Mutating a nanobody against the UPF0102 protein E6G45_07550

The target is the UPF0102 protein E6G45_07550 from Actinomycetota, or possibly one domain of it. The site is a helix face with the adjoining loop and strands.

Target sequence: MSAKKKQPPGSPPSRASTRAIGSRAERRVLWHYRLRGYRILGANVWIGGYELDLVVRRGGTLVFCEVKAKGGRDRGDPLEMVSPEKQRRLRRAAEAWLAANLEHAGLDVRFDVLALREGRLERVPL

Starting nanobody: QVQLQESGGGLVQAGGSLRLSCAASGNILSNNFAGWYRQAPGKEREFVAAILSTGGPVYADSVKGRFTISRDNAKNTVYLQMNSLKPEDTAVYYCASILRGYWGQGTQVTVSS

A model of the two together, with the target as the first chain:
Amino acid sequence: MSAKKKQPPGSPPSRASTRAIGSRAERRVLWHYRLRGYRILGANVWIGGYELDLVVRRGGTLVFCEVKAKGGRDRGDPLEMVSPEKQRRLRRAAEAWLAANLEHAGLDVRFDVLALREGRLERVPL
Amino acid sequence: QVQLQESGGGLVQAGGSLRLSCAASGNILSNNFAGWYRQAPGKEREFVAAILSTGGPVYADSVKGRFTISRDNAKNTVYLQMNSLKPEDTAVYYCASILRGYWGQGTQVTVSS
């Protein structure tokens, strides 16, 4: 069994699952949304071979959020554009998630990429 | 400007059939997550059917076995074949490119008993 909430660190799950929130960046982004009234619908969700870091909802808005973190001090530009390949994978994961969670279909969908840089959250353009 | 245009709505007797079409002026339906929603008077808009970017269909339980979604990628068009229609299917039907955030103006479907 390689896909459960108690999976070893660094091992991808072999099936759809939710991994426990573990990183400092992930916890900061989680609280960013909670403080703004969003409900957390999923965290570290693997579905159909894709990973969604965070799925949150407030009213009629559904957000798929990717969390970027760099070890220690950021070694790259956190505002660097998300690659076309990453954007395609994000769309596919969101699509698979919605197909499995139809009660949230029909909402306004937003994609966020948030980076933790020197203790501050910054939005990465898509 | 990219737009979605629904057609094929109308008045039909219970037990009848209609086929809805949705055409896009830009490439937002072919190989995209697209679908149909409906809204009856006094009710919230609800999901009806969608077709995945890879071609697989998804249906609301209320329409499974009666409705069929399909897509013609060459024509950038999505279809909804509605069979065994019931008065409860009466609504305005909207086409959407779901992750792209484009919505059509809607087409009225009225099923009389």

Numbering runs sequentially along each chain, with no antibody scheme. The structures and effects described here are computed predictions, unconfirmed by experiment.

The target's helix carries Arg91, Glu95, Leu98 and Leu102, followed by a loop at Gly106 and a strand at Val109. Mutations are all in the binder, and each variant is built on and compared with the current lead, initially the starting nanobody.

1. Binder Ser53 in CDR2 hydrogen-bonds to target Glu95, and Leu99 in CDR3 packs against the target's Arg91, Glu95 and Val109. Would S53A/L99F be predicted to engage the target better than the current lead? No, far worse, with no reliable pose. Alanine lacks serine's hydroxyl and phenylalanine adds bulk, but their effects cannot be separated.

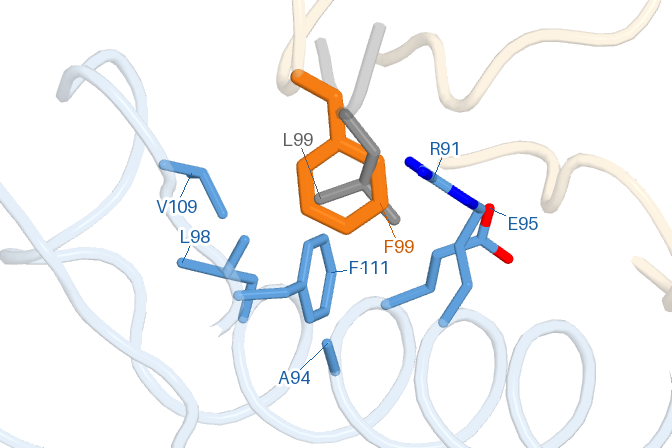
L99F near target Arg91, Glu95 and Val109, with the old side chain gray, the new one orange and target residues blue. The close-ups each come from a single predicted structure, whose polar contacts are dashed; some don't hold up in repeat predictions, and the text doesn't count them.

2. Binder Leu52 in CDR2 rests against target Glu95. Is L52W expected to improve, impair or maintain binding? It likely impairs it severely. The model finds no dependable placement, perhaps because the large indole cannot fit beside the helix.

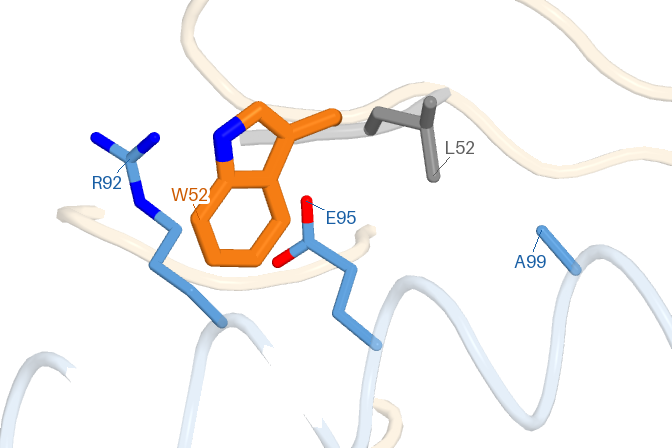
L52W, overlaid on the earlier pose, with target Arg92, Glu95 and Ala99.

3. Would L52Y, at the same contact with target Glu95, be expected to raise or lower binding? Lower it sharply, most likely. The pose is again uncertain, suggesting that a rigid ring fits poorly even with a hydroxyl to offer the glutamate.

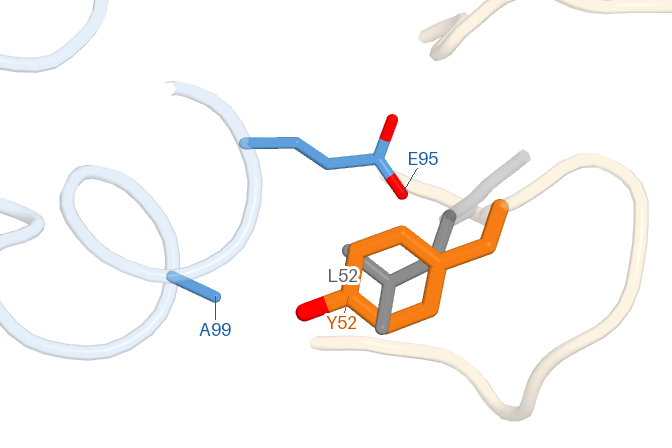
L52Y, overlaid on the earlier pose, with target Glu95 and Ala99.

4. Suppose S53R replaces the binder serine that hydrogen-bonds to target Glu95. Would that be a predicted upgrade? No, a major downgrade, without a credible pose. Arginine could pair with glutamate in principle, but is probably too long to reproduce serine's close-range bond.

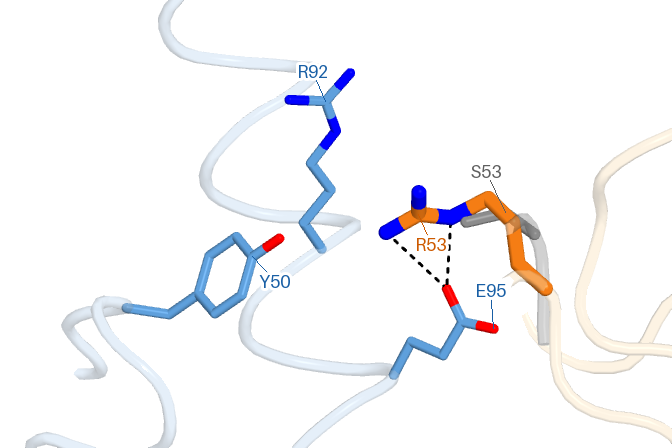
S53R with target Tyr50, Arg92 and Glu95.

5. Binder Phe33 in CDR1 packs against the target's Glu95 and Leu98. Would the model prefer F33S to the current lead? No, it strongly favors the lead and cannot place the variant with confidence. Small, polar serine presumably leaves this patch of helix uncovered.

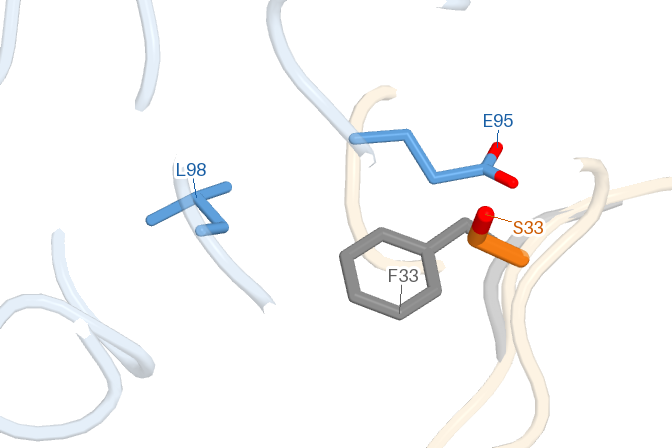
F33S, overlaid on the earlier pose, with target Glu95 and Leu98.

6. Binder Phe33 and Leu52 both lean on target Glu95. Should F33H/L52R improve, impair or maintain predicted binding? It likely impairs it greatly, and no firm pose emerges. Polar groups may be poor substitutes for nonpolar packing here, though either mutation could be responsible.

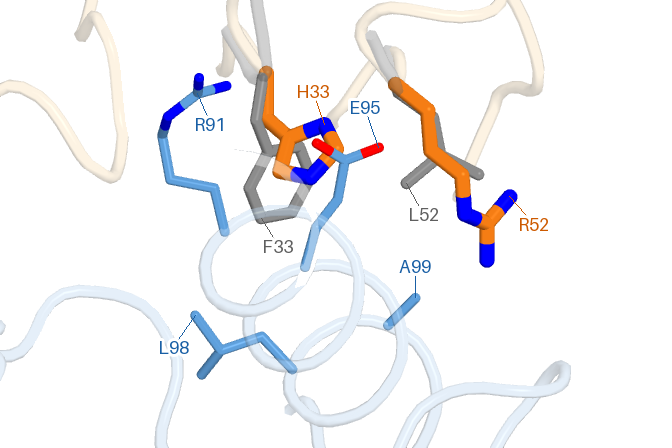
F33H/L52R, overlaid on the earlier pose, with target Arg91, Glu95, Leu98 and Ala99.

7. L52V/S53Y changes a packing contact and a hydrogen bond to target Glu95. Would it be expected to raise or lower binding? Lower it by a wide margin, with no trustworthy pose. Valine's shorter reach, tyrosine's bulk or both may be the cause.

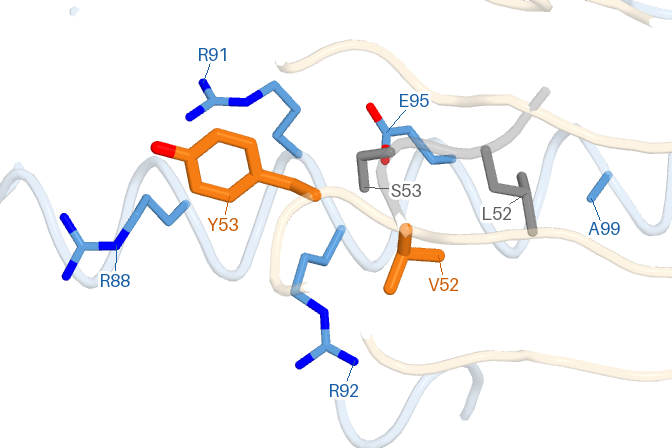
L52V/S53Y with target Arg91, Arg92, Glu95 and Ala99.

8. Binder Gly56 in CDR2 has no consistent target contact. Would swapping in G56R be a predicted upgrade? Yes, and it becomes the current lead. The arginine only grazes target Ala99, too little contact to explain the gain.

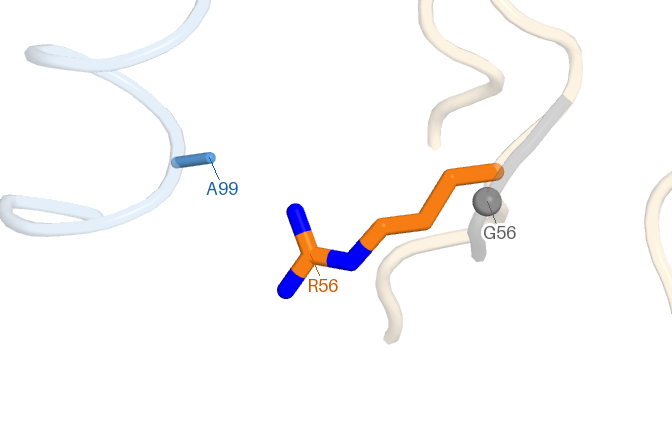
G56R with target Ala99.

9. Binder Arg100 in CDR3 makes no lasting contact with the target. Would R100L be preferred in the model? No, the two are predicted to bind about equally, so arginine stays. Leucine makes no lasting contact either, which probably explains the indifference.

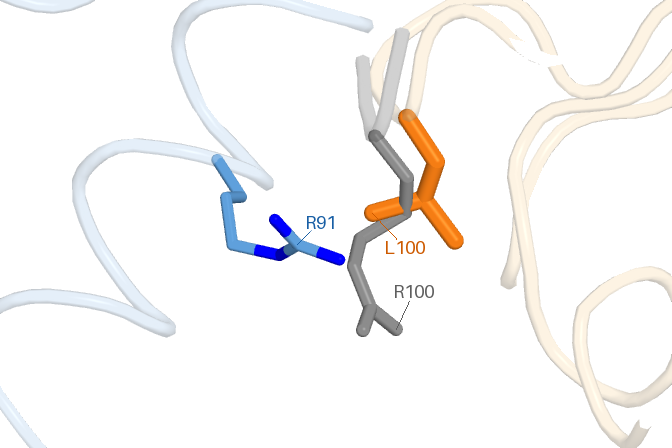
R100L with target Arg91.

10. Binder Phe33 still covers the target's Glu95 and Leu98. Is F33L expected to improve, impair or maintain binding? It likely impairs it. Leucine keeps the Glu95 packing but misses Leu98, and that shorter reach may account for the drop.

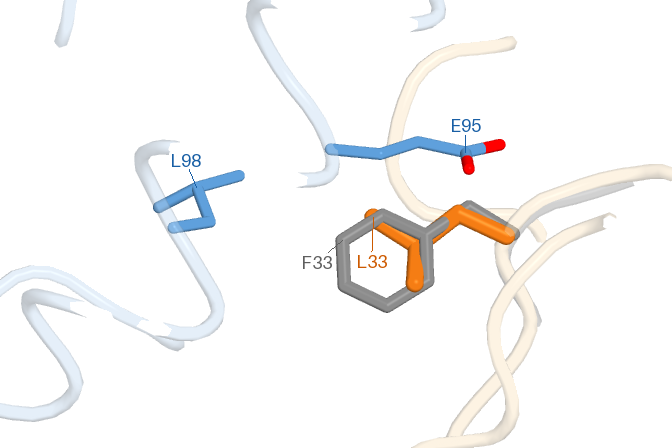
F33L with target Glu95 and Leu98.

11. In the current lead, binder Leu52 only brushes target Glu95. Would L52G be expected to raise or lower binding? Lower it steeply, leaving the pose unresolved. Since both large rings and glycine fare badly, this position seems to need a medium-sized side chain, perhaps to support CDR2.

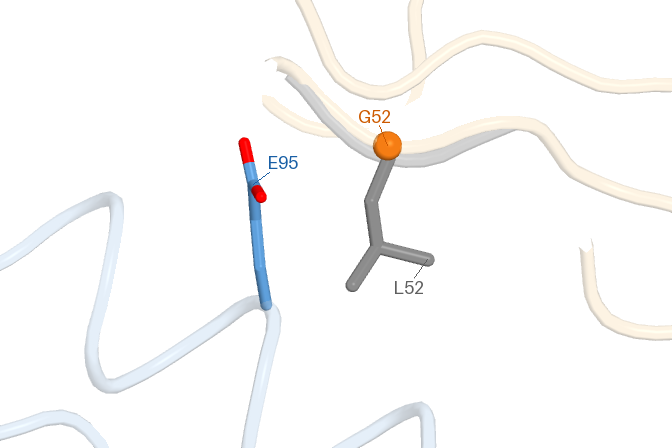
L52G, overlaid on the earlier pose, with target Glu95.

12. Binder Phe33 packs on the target's Glu95 and Leu98, while Arg56 skims target Ala99. Would F33K/R56L be a predicted upgrade? No, a large downgrade, with no convincing pose. The variant puts a charge into a packing position and removes a helpful arginine, and either could matter.

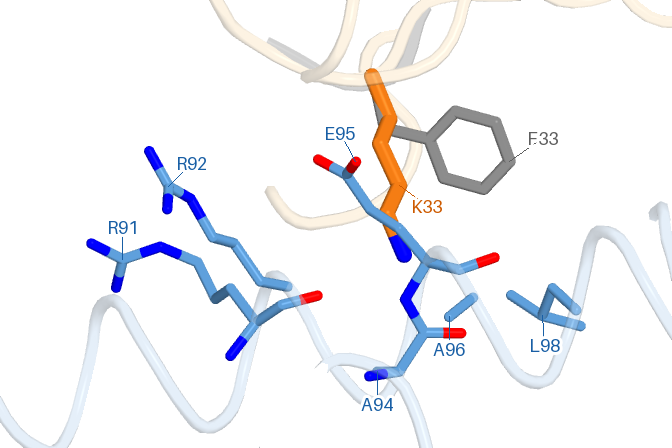
F33K, overlaid on the earlier pose, with target Arg91, Glu95 and Leu98.

13. F33P also replaces the ring lying against the target's Glu95 and Leu98. Would the model prefer it? No, the current lead is predicted to bind far better. Proline packs on Glu95 alone, the pose shifts, and binder Leu99 loses the target's Ala94, Glu95 and Val109. Proline's constrained backbone may disturb the seating of the whole nanobody.

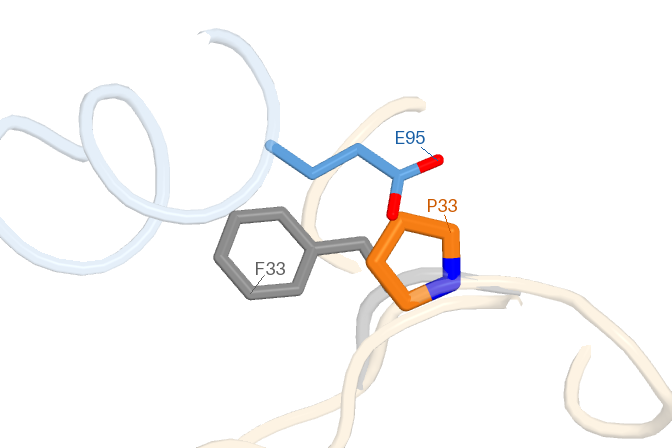
F33P with target Glu95, the old binder overlaid on the new pose.

14. Binder Ile98 in CDR3 lightly touches the target's Leu98 and Val109. Is I98P expected to improve, impair or maintain binding? It likely improves it, and joins G56R in the current lead. Proline only grazes Val109, but binder Leu99 now packs on target Leu98 and framework Arg45 forms a salt bridge with target Asp108. Binder Tyr37 loses its hydrogen bond to the target's Gly106 backbone. Proline may act indirectly, by setting the shape of CDR3.

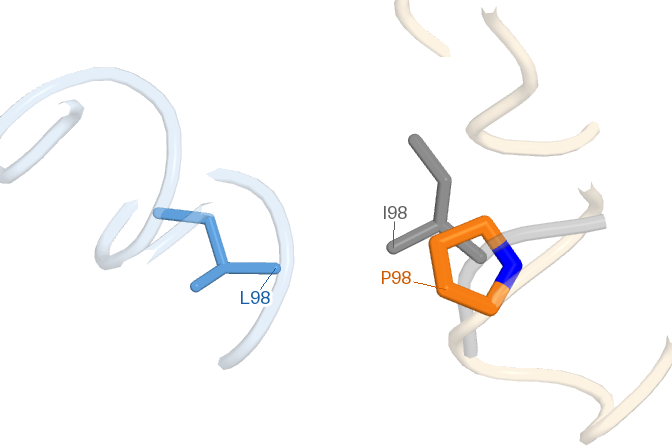
I98P with target Leu98.

15. With Pro98 in place, binder Phe33 still packs on the target's Glu95 and Leu98. Would F33L now be expected to raise or lower binding? Neither; it likely leaves binding about unchanged, so phenylalanine stays. Leucine again packs on Glu95 and misses Leu98, but adds a backbone hydrogen bond to Glu95. That bond, or binder Leu99 now covering target Leu98, may offset the loss seen in variant 10.

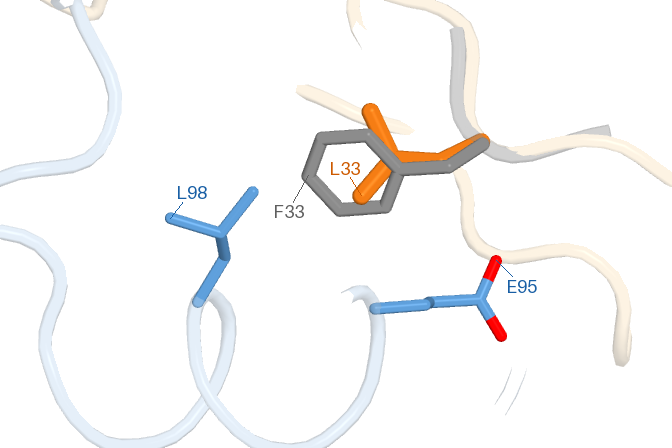
F33L with target Glu95 and Leu98.

16. Binder Leu29 in CDR1 has no regular target contact, while Phe33 lies against the target's Glu95 and Leu98. Would L29F/F33L be a predicted upgrade? Yes, and both mutations are kept. Leu33 contacts Glu95 as in variant 15, and framework Glu44 gains a salt bridge with target Arg57. Because F33L alone is neutral on this lead, L29F appears to make the difference, at least alongside Leu33. Phe29 has no regular target contact either, so its effect is presumably indirect.

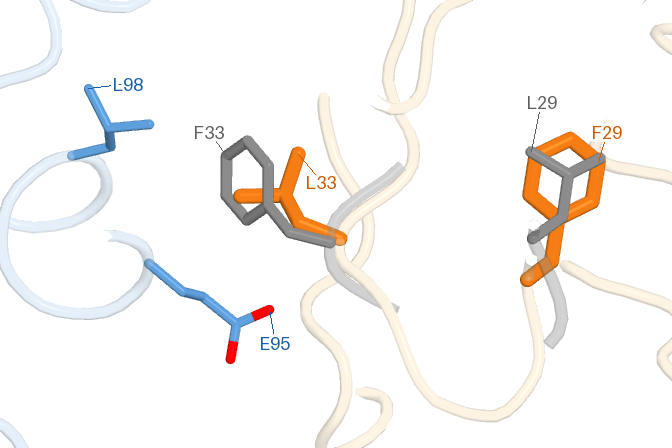
L29F/F33L with target Glu95 and Leu98.

The best design overall is L29F/F33L/G56R/I98P. It is predicted to bind far better than the starting nanobody, with a confidently modelled interface.

Final sequence: QVQLQESGGGLVQAGGSLRLSCAASGNIFSNNLAGWYRQAPGKEREFVAAILSTGRPVYADSVKGRFTISRDNAKNTVYLQMNSLKPEDTAVYYCASPLRGYWGQGTQVTVSS

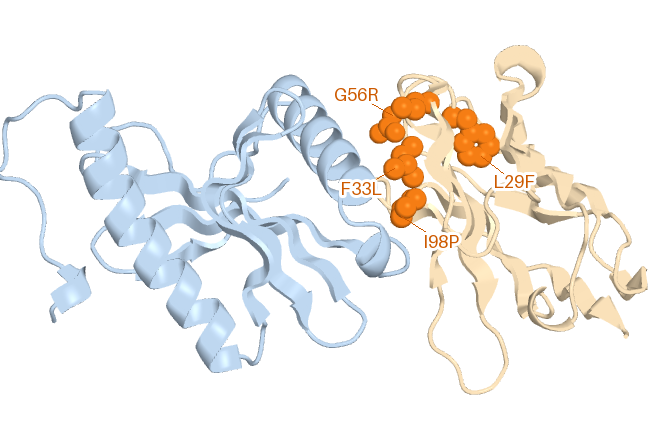
The final complex, with the target pale blue, the binder pale orange and side chains that differ from the start as orange spheres.

The predictions favor a binder that surrounds target Glu95 with hydrogen bonds and nonpolar packing. That means a small hydrogen-bonding serine at binder position 53, a medium-sized leucine at 52, and a sizeable hydrophobic residue at 33, either phenylalanine or, once Pro98 is present, leucine. Binder Leu99 covers the target's Ala94, Glu95, Leu98, Val109 and Phe111.

Further along, binder Phe47 and Val58 cover target Leu102, Tyr37 packs on target Gly106, and binder Glu44 and Arg45 pair with the target's Arg57 and Asp108, though none of these binder positions is varied. Arg56, Pro98 and Phe29 are favored despite little or no direct contact.

The predictions argue against large rings or glycine at binder position 52, arginine at 53, and serine or proline at 33. No variant that places a positive charge at 33, 52 or 53 fares well, despite the negative charge of target Glu95.